Shaping a minibinder for a Leviviricetes coat protein

A lone tryptophan stands out in the binding site of our target, a Leviviricetes coat protein. It sits beside a leucine on a strand, while loops elsewhere in the site carry aspartates and threonines.

The target sequence: MSITSPISVVIGGTTWLLNKINNDAYGSEYFGSGADSEVTMKIRHTREKALADGTSYDRHNVEIRETVYPTDTSPQLERHCYVVLRNKRNDDKTAVVDTWEGLVDFLTDAHLADLAAWVN

The starting binder, 69 residues long, meets it with two helices: PSPAEIALEQRYENDMRNYYQQYDQNMRGMSPEQQEAYRKLFAAFMAEQERQFAEARQRYAAERRALQQ

Modelled complex:
């Protein structure tokens, strides 16, 4: 099973349909545009070089970028967010996902607003 | 019209063309059940895009008028 095109994301109450515009063996890129901005989502998987003892980690990056178009009075600007998820290759995938979900669950609307306001 | 208004209309024409092109491409990869669901999703998406472009036209024109005061 694979992530299908288009993917749907909601930003500020607006549903975006992001269509696959590129992919290779390790990732994909999705794009959508609208009146005021365009949105790209990138998914990438990377295998880290094995350590001397044979241990290796996989990395999974999910990135969203919004580029707001310039107006007569406002320059172009970007809004960017990404998550890097790492797991040992042979680890229990259920346990790995549980750990990742801990962080994702922490990122509530209130905590995201706190981060934007420099609260720690 | 201002440069931003011209760019907005060019974006509208390009985006509408691209939306339908992408719709056709995505439909080709879908089962009949998936196509029915996607058709409804796409119709709602198109209606929202038309609304947002109409609103953007009003905002860009107001911005132009404010600069001409």

Every structure and binding effect here is a computed estimate, presumably reasonable but never measured. Each candidate modifies the baseline, the best design so far, and substitutions always name binder residues.

The first candidate is R11→G/Y19→F, in helix 1. R11 hydrogen-bonds to the target's A35 backbone and rests against its Y69, while Y19 bonds to the target's S33 backbone. The pair seems highly unfavorable to predicted binding, and no reliable placement emerges. Both bonding groups are gone, and glycine may also loosen the helix.

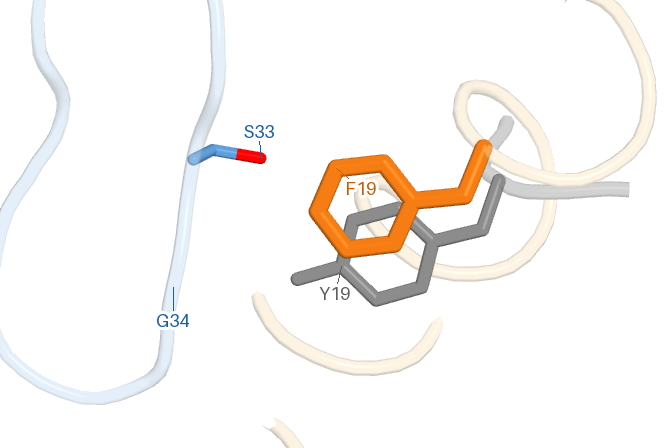
Y19→F, overlaid on the earlier pose near target S33 and G34, with the old side chain gray, the new one orange and target residues blue. Throughout, dashed lines are the polar contacts of just the one model drawn; some don't hold up in repeat predictions, and the text doesn't count them.

Next comes Q22→L/Q49→K. Q22 lies against target N19, and Q49, in helix 2, grazes target S33, G34 and A35. Modelled binding drops. Leucine keeps the N19 contact and lysine only brushes the target, so the contacts offer little explanation.

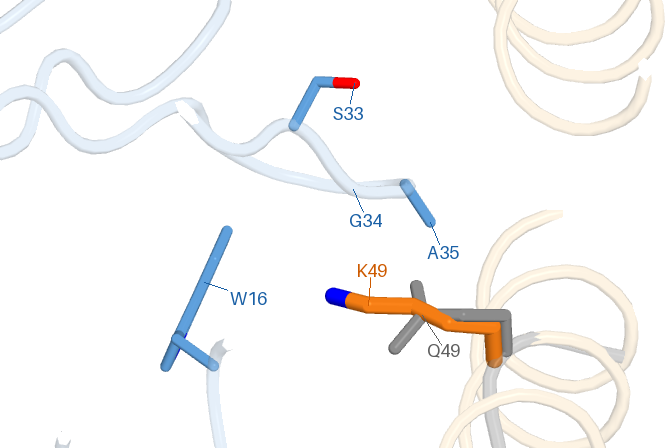
Q49→K beside target W16, S33, G34 and A35.

The binder is then changed by D15→F/Q52→L/Y60→R. D15 hydrogen-bonds to target S33; in helix 2, Q52 bonds to target T14 and Y60 leans on target T71. What follows is a predicted enhancement, and this becomes the baseline. R60 keeps the T71 contact and adds a salt bridge to target D36, while F15 and L52 make only glancing contact. Elsewhere, binder Y19 gains packing and a backbone bond with target L17, and binder F45 reaches target W16. Pairing with the acidic loop plausibly helps, though no substitution is tested alone.

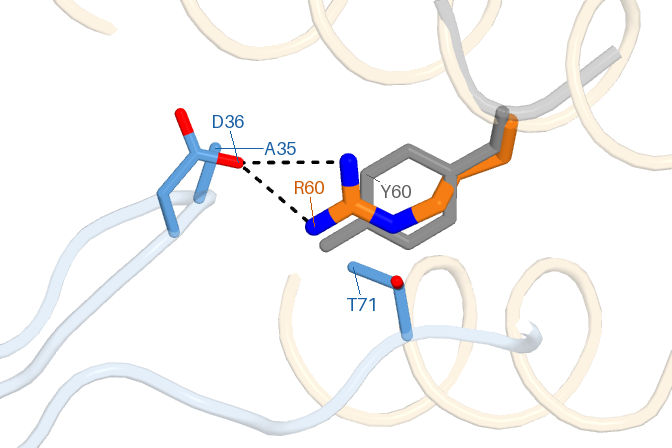
Y60→R beside target A35, D36 and T71.

F53→Q/A56→K alters helix 2, where F53 covers target G34 and A35, and A56 skims target A35 and D36. Predicted binding comes out far weaker than the baseline, with no dependable pose. Those small glycine and alanine residues probably suit a flat, nonpolar ring, and lysine may crowd the loop.

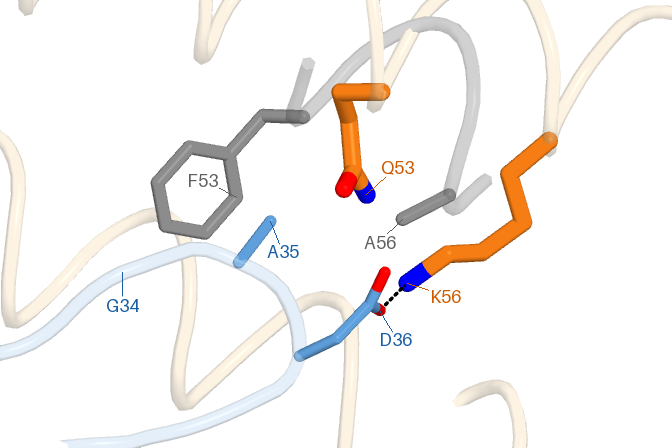
F53→Q/A56→K beside target G34, A35 and D36.

In A4→S/F15→D/Q49→F, A4 starts against target T71, its backbone bonded to target D72, while F15 and Q49 lightly touch the region around target S33. The set seems inconsequential for predicted binding and is not kept. S4 adds a bond to target D72 and D15 regains its bond to target S33, but binder Y19 loses target L17. Gains and losses may cancel.

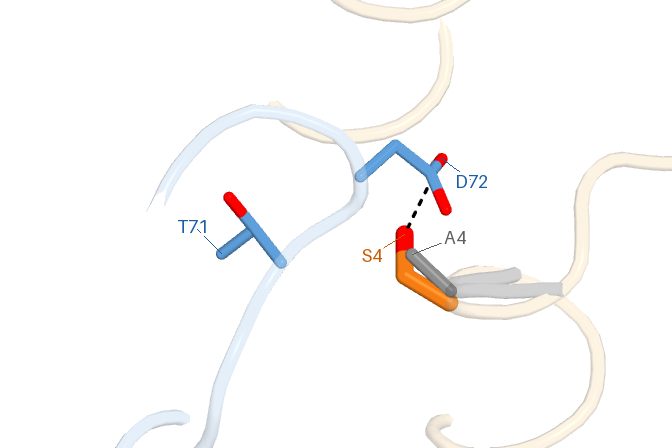
A4→S beside target T71 and D72.

A4→H/F45→P replaces that same alanine and the helix 2 ring lying across target W16 and L17. Modelled binding falls sharply, and the binder cannot be placed with confidence. Proline likely disrupts the helix while removing hydrophobic packing, and histidine may fit poorly against the loop.

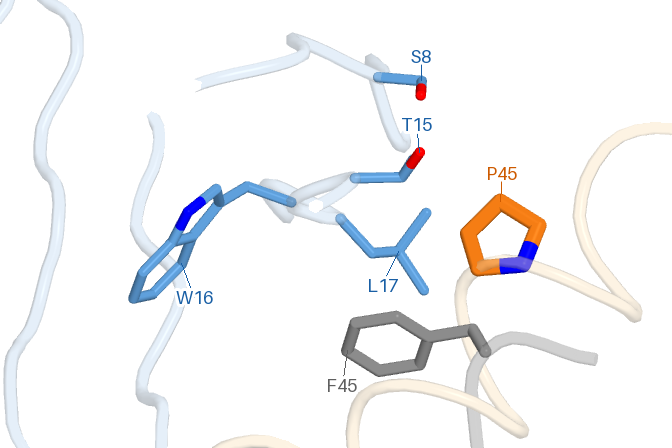
F45→P beside target S8, T15, W16 and L17.

Y19→A/E63→I changes two hydrogen-bonding residues. Y19 reaches the target backbone at L17 and S33, and E63, late in helix 2, bonds to the target's T71–T73 loop. A large predicted impairment follows. A19 makes no lasting contact, I63 merely grazes the loop, and binder A4 and R60 lose their hold on it too. Neither new side chain can hydrogen-bond, which may release two separate anchors.

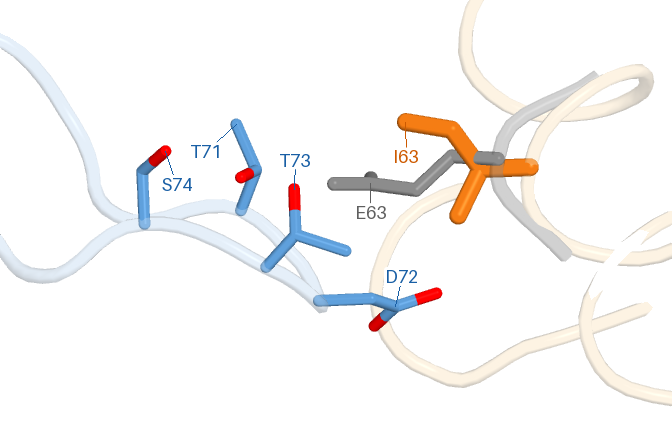
E63→I beside target T71, D72, T73 and S74.

L41→R/F53→I swaps helix 2 residues that rest on target L17 and on target G34 and A35, respectively. Computed binding comes out much weaker. R41 still meets L17 and adds a bond to target S8, but I53 scarcely reaches A35. Lost ring coverage, a charge beside a hydrophobic patch, or both could be responsible.

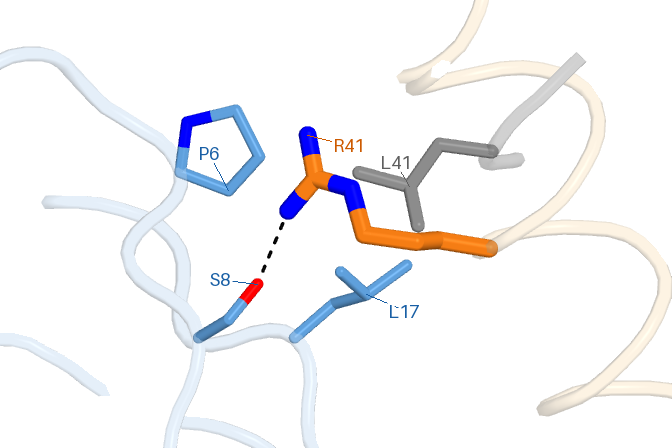
L41→R beside target P6, S8 and L17.

L41→V/E63→N shortens the leucine on target L17 and the glutamate on the target's T71–T73 loop. This seems unfavorable to predicted binding. Valine keeps its contact, but N63 disengages, and binder S2 and A4 lose their loop contacts as well. Asparagine may lack the reach or charge to hold this end together.

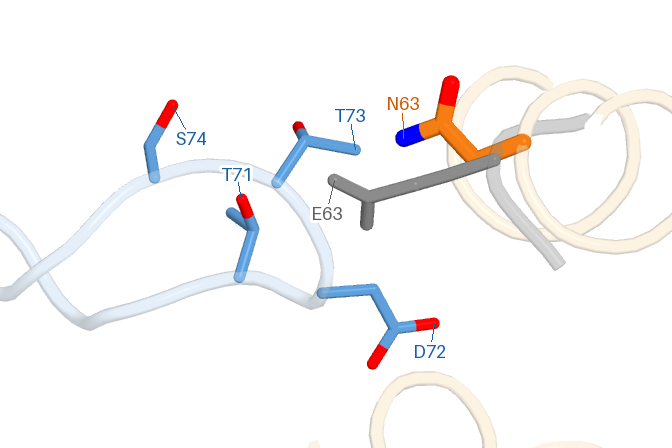
E63→N beside target T71, D72, T73 and S74.

Y19→R/F45→Y changes two rings that meet target L17; Y19 also bonds to target S33, and F45 touches target W16. Modelled binding drops steeply. Y45 keeps both partners, and R19 holds on to L17 but misses the S33 backbone. Tyrosine's bridge between strands may matter at 19, or the added hydroxyl at 45 may be costly to bury.

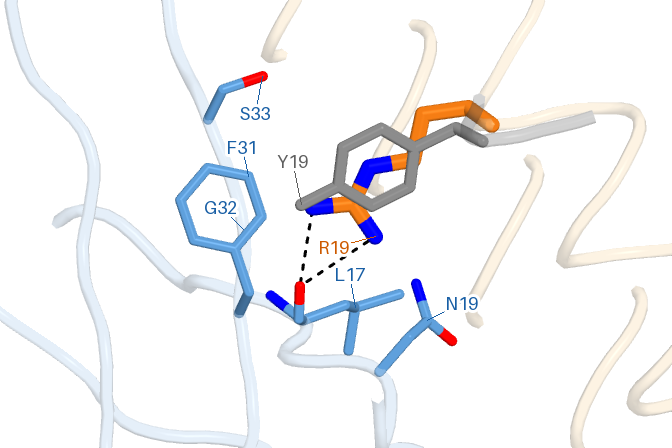
Y19→R beside target L17, N19, F31, G32 and S33.

The next change is F15→L/F53→Y/E63→Q, at residues that respectively graze target S33, cover target G34 and A35, and bond to the target's T71–T73 loop. The predicted result is a severe impairment. L15 stays peripheral and Y53 adds a bond to the G34 backbone, but Q63 loses the loop bonds, and binder A4 and R60 slip off T71. Since glutamine matches glutamate's length, the loop may prefer a carboxylate, although the other substitutions could contribute.

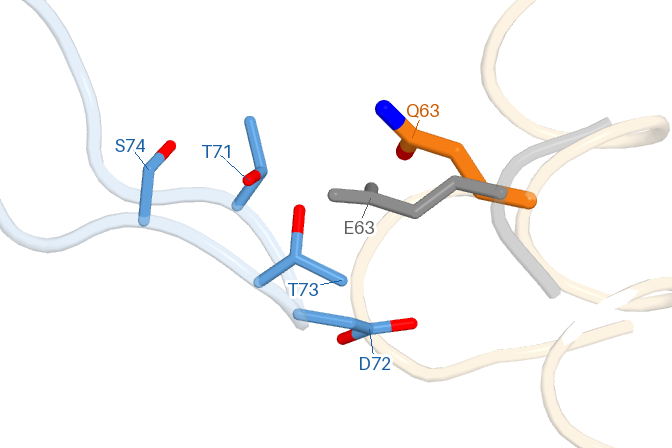
E63→Q beside target T71, D72, T73 and S74.

F15→M/Q49→E involves two residues that only skim the surface around target S33. Predicted binding comes out weaker than the baseline. Both replacements also touch lightly, so the contacts leave the loss unexplained.

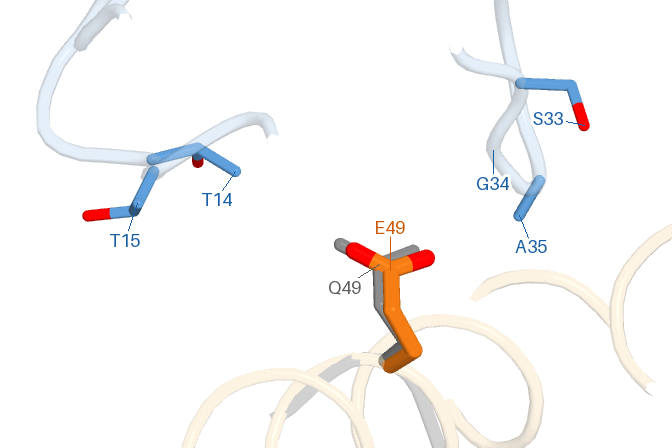
Q49→E beside target T14, T15, S33, G34 and A35.

R11→L/N26→A/R60→A spans both helices. R11 meets target A35 and Y69, N26 bonds to target S5 and N19, and R60 pairs with target D36. The combination seems very unfavorable to modelled binding, leaving no trustworthy pose. Stripping polar links from several places at once is the likely cause.

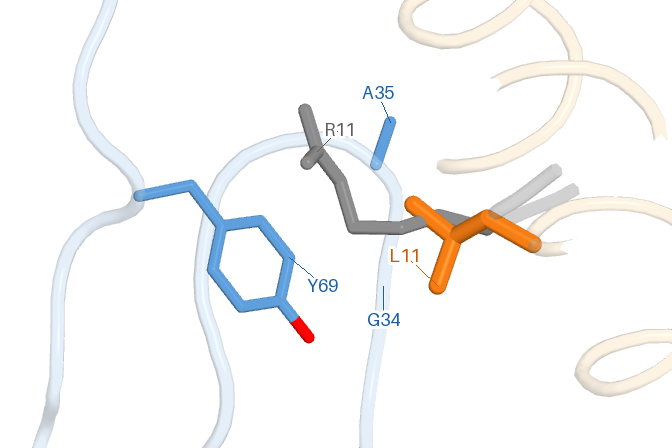
R11→L beside target G34, A35 and Y69.

Q22→A/E50→D trims the glutamine against target N19 and a helix 2 glutamate with no stable target contact. Predicted binding rises, and both substitutions join the baseline. A22 still meets N19 and D50 remains uninvolved, while binder R11 and E63 lose bonds to the backbones of target A35 and T73, respectively. The contacts don't explain the gain. A small residue may fit better at 22, consistent with the earlier leucine result, but D50 could also contribute.

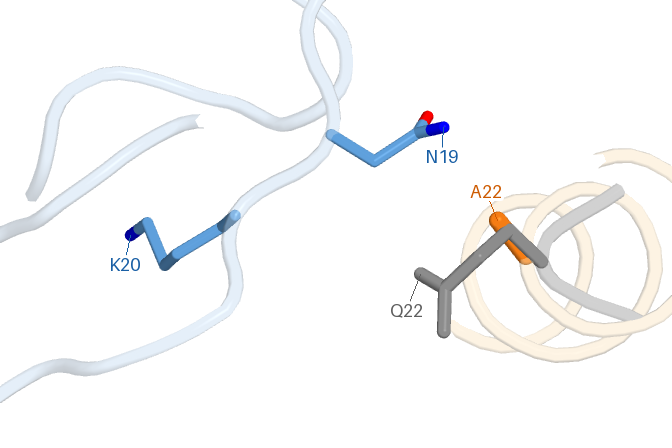
Q22→A beside target N19 and K20.

In S2→D/R11→V/L67→A, the original serine, just before helix 1, bonds to target D72, R11 rests on target Y69, and L67 on target T73. What follows is a predicted impairment. V11 keeps its contact, A67 nearly loses its own, and D2 sits near the like-charged D72. Binder A4 and L8 also lose contacts, perhaps because repulsion pushes this end away.

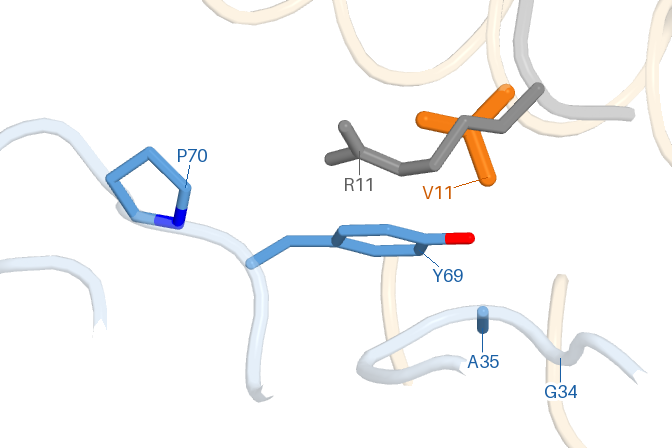
R11→V beside target G34, A35, Y69 and P70.

R11→V/F53→N replaces the arginine on target Y69 and the ring over target G34 and A35. Computed binding comes out far weaker, without a convincing pose. Because V11 still allowed a pose in the previous candidate, suspicion falls mainly on the small, polar residue at 53.

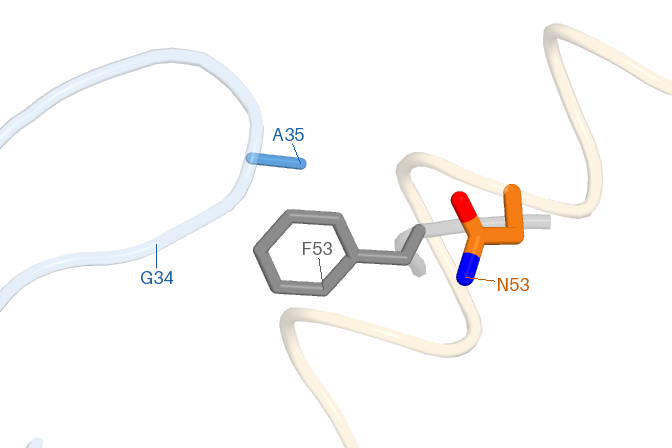
F53→N, overlaid on the earlier pose near target G34 and A35.

The best design overall carries D15→F/Q22→A/E50→D/Q52→L/Y60→R. It is predicted to bind far better than the start, with a confidently modelled interface.

Its sequence: PSPAEIALEQRYENFMRNYYQAYDQNMRGMSPEQQEAYRKLFAAFMAEQDRLFAEARQRRAAERRALQQ

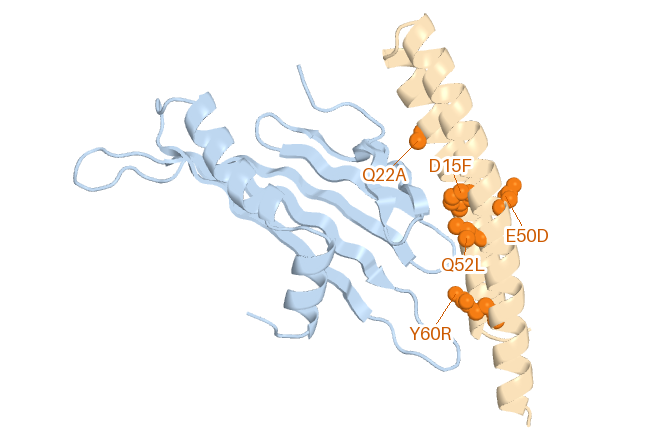
The final complex, with the target pale blue, the binder pale orange and side chains that differ from the start as orange spheres.

So what does this target want? Along its strands, the predictions favor a binder with tyrosine at 19, bonding to the backbones of target L17 and S33, and nonpolar side chains at 41 and 45 over target W16 and L17. Nearby, they favor a small residue at 22 and a hydrogen-bonding asparagine at 26. At the loops, they favor phenylalanine at 53 over target G34 and A35, arginine at 60 beside target D36, and glutamate at 63 holding target T71–T73, with arginine retained at 11 against target Y69.

Since substitutions always came in groups, these preferences are inferences. The predictions argue against proline or glycine within the helices, a negative charge at binder position 2, either charge at 49, and replacing binder Y19, F53 or E63, even with close chemical relatives.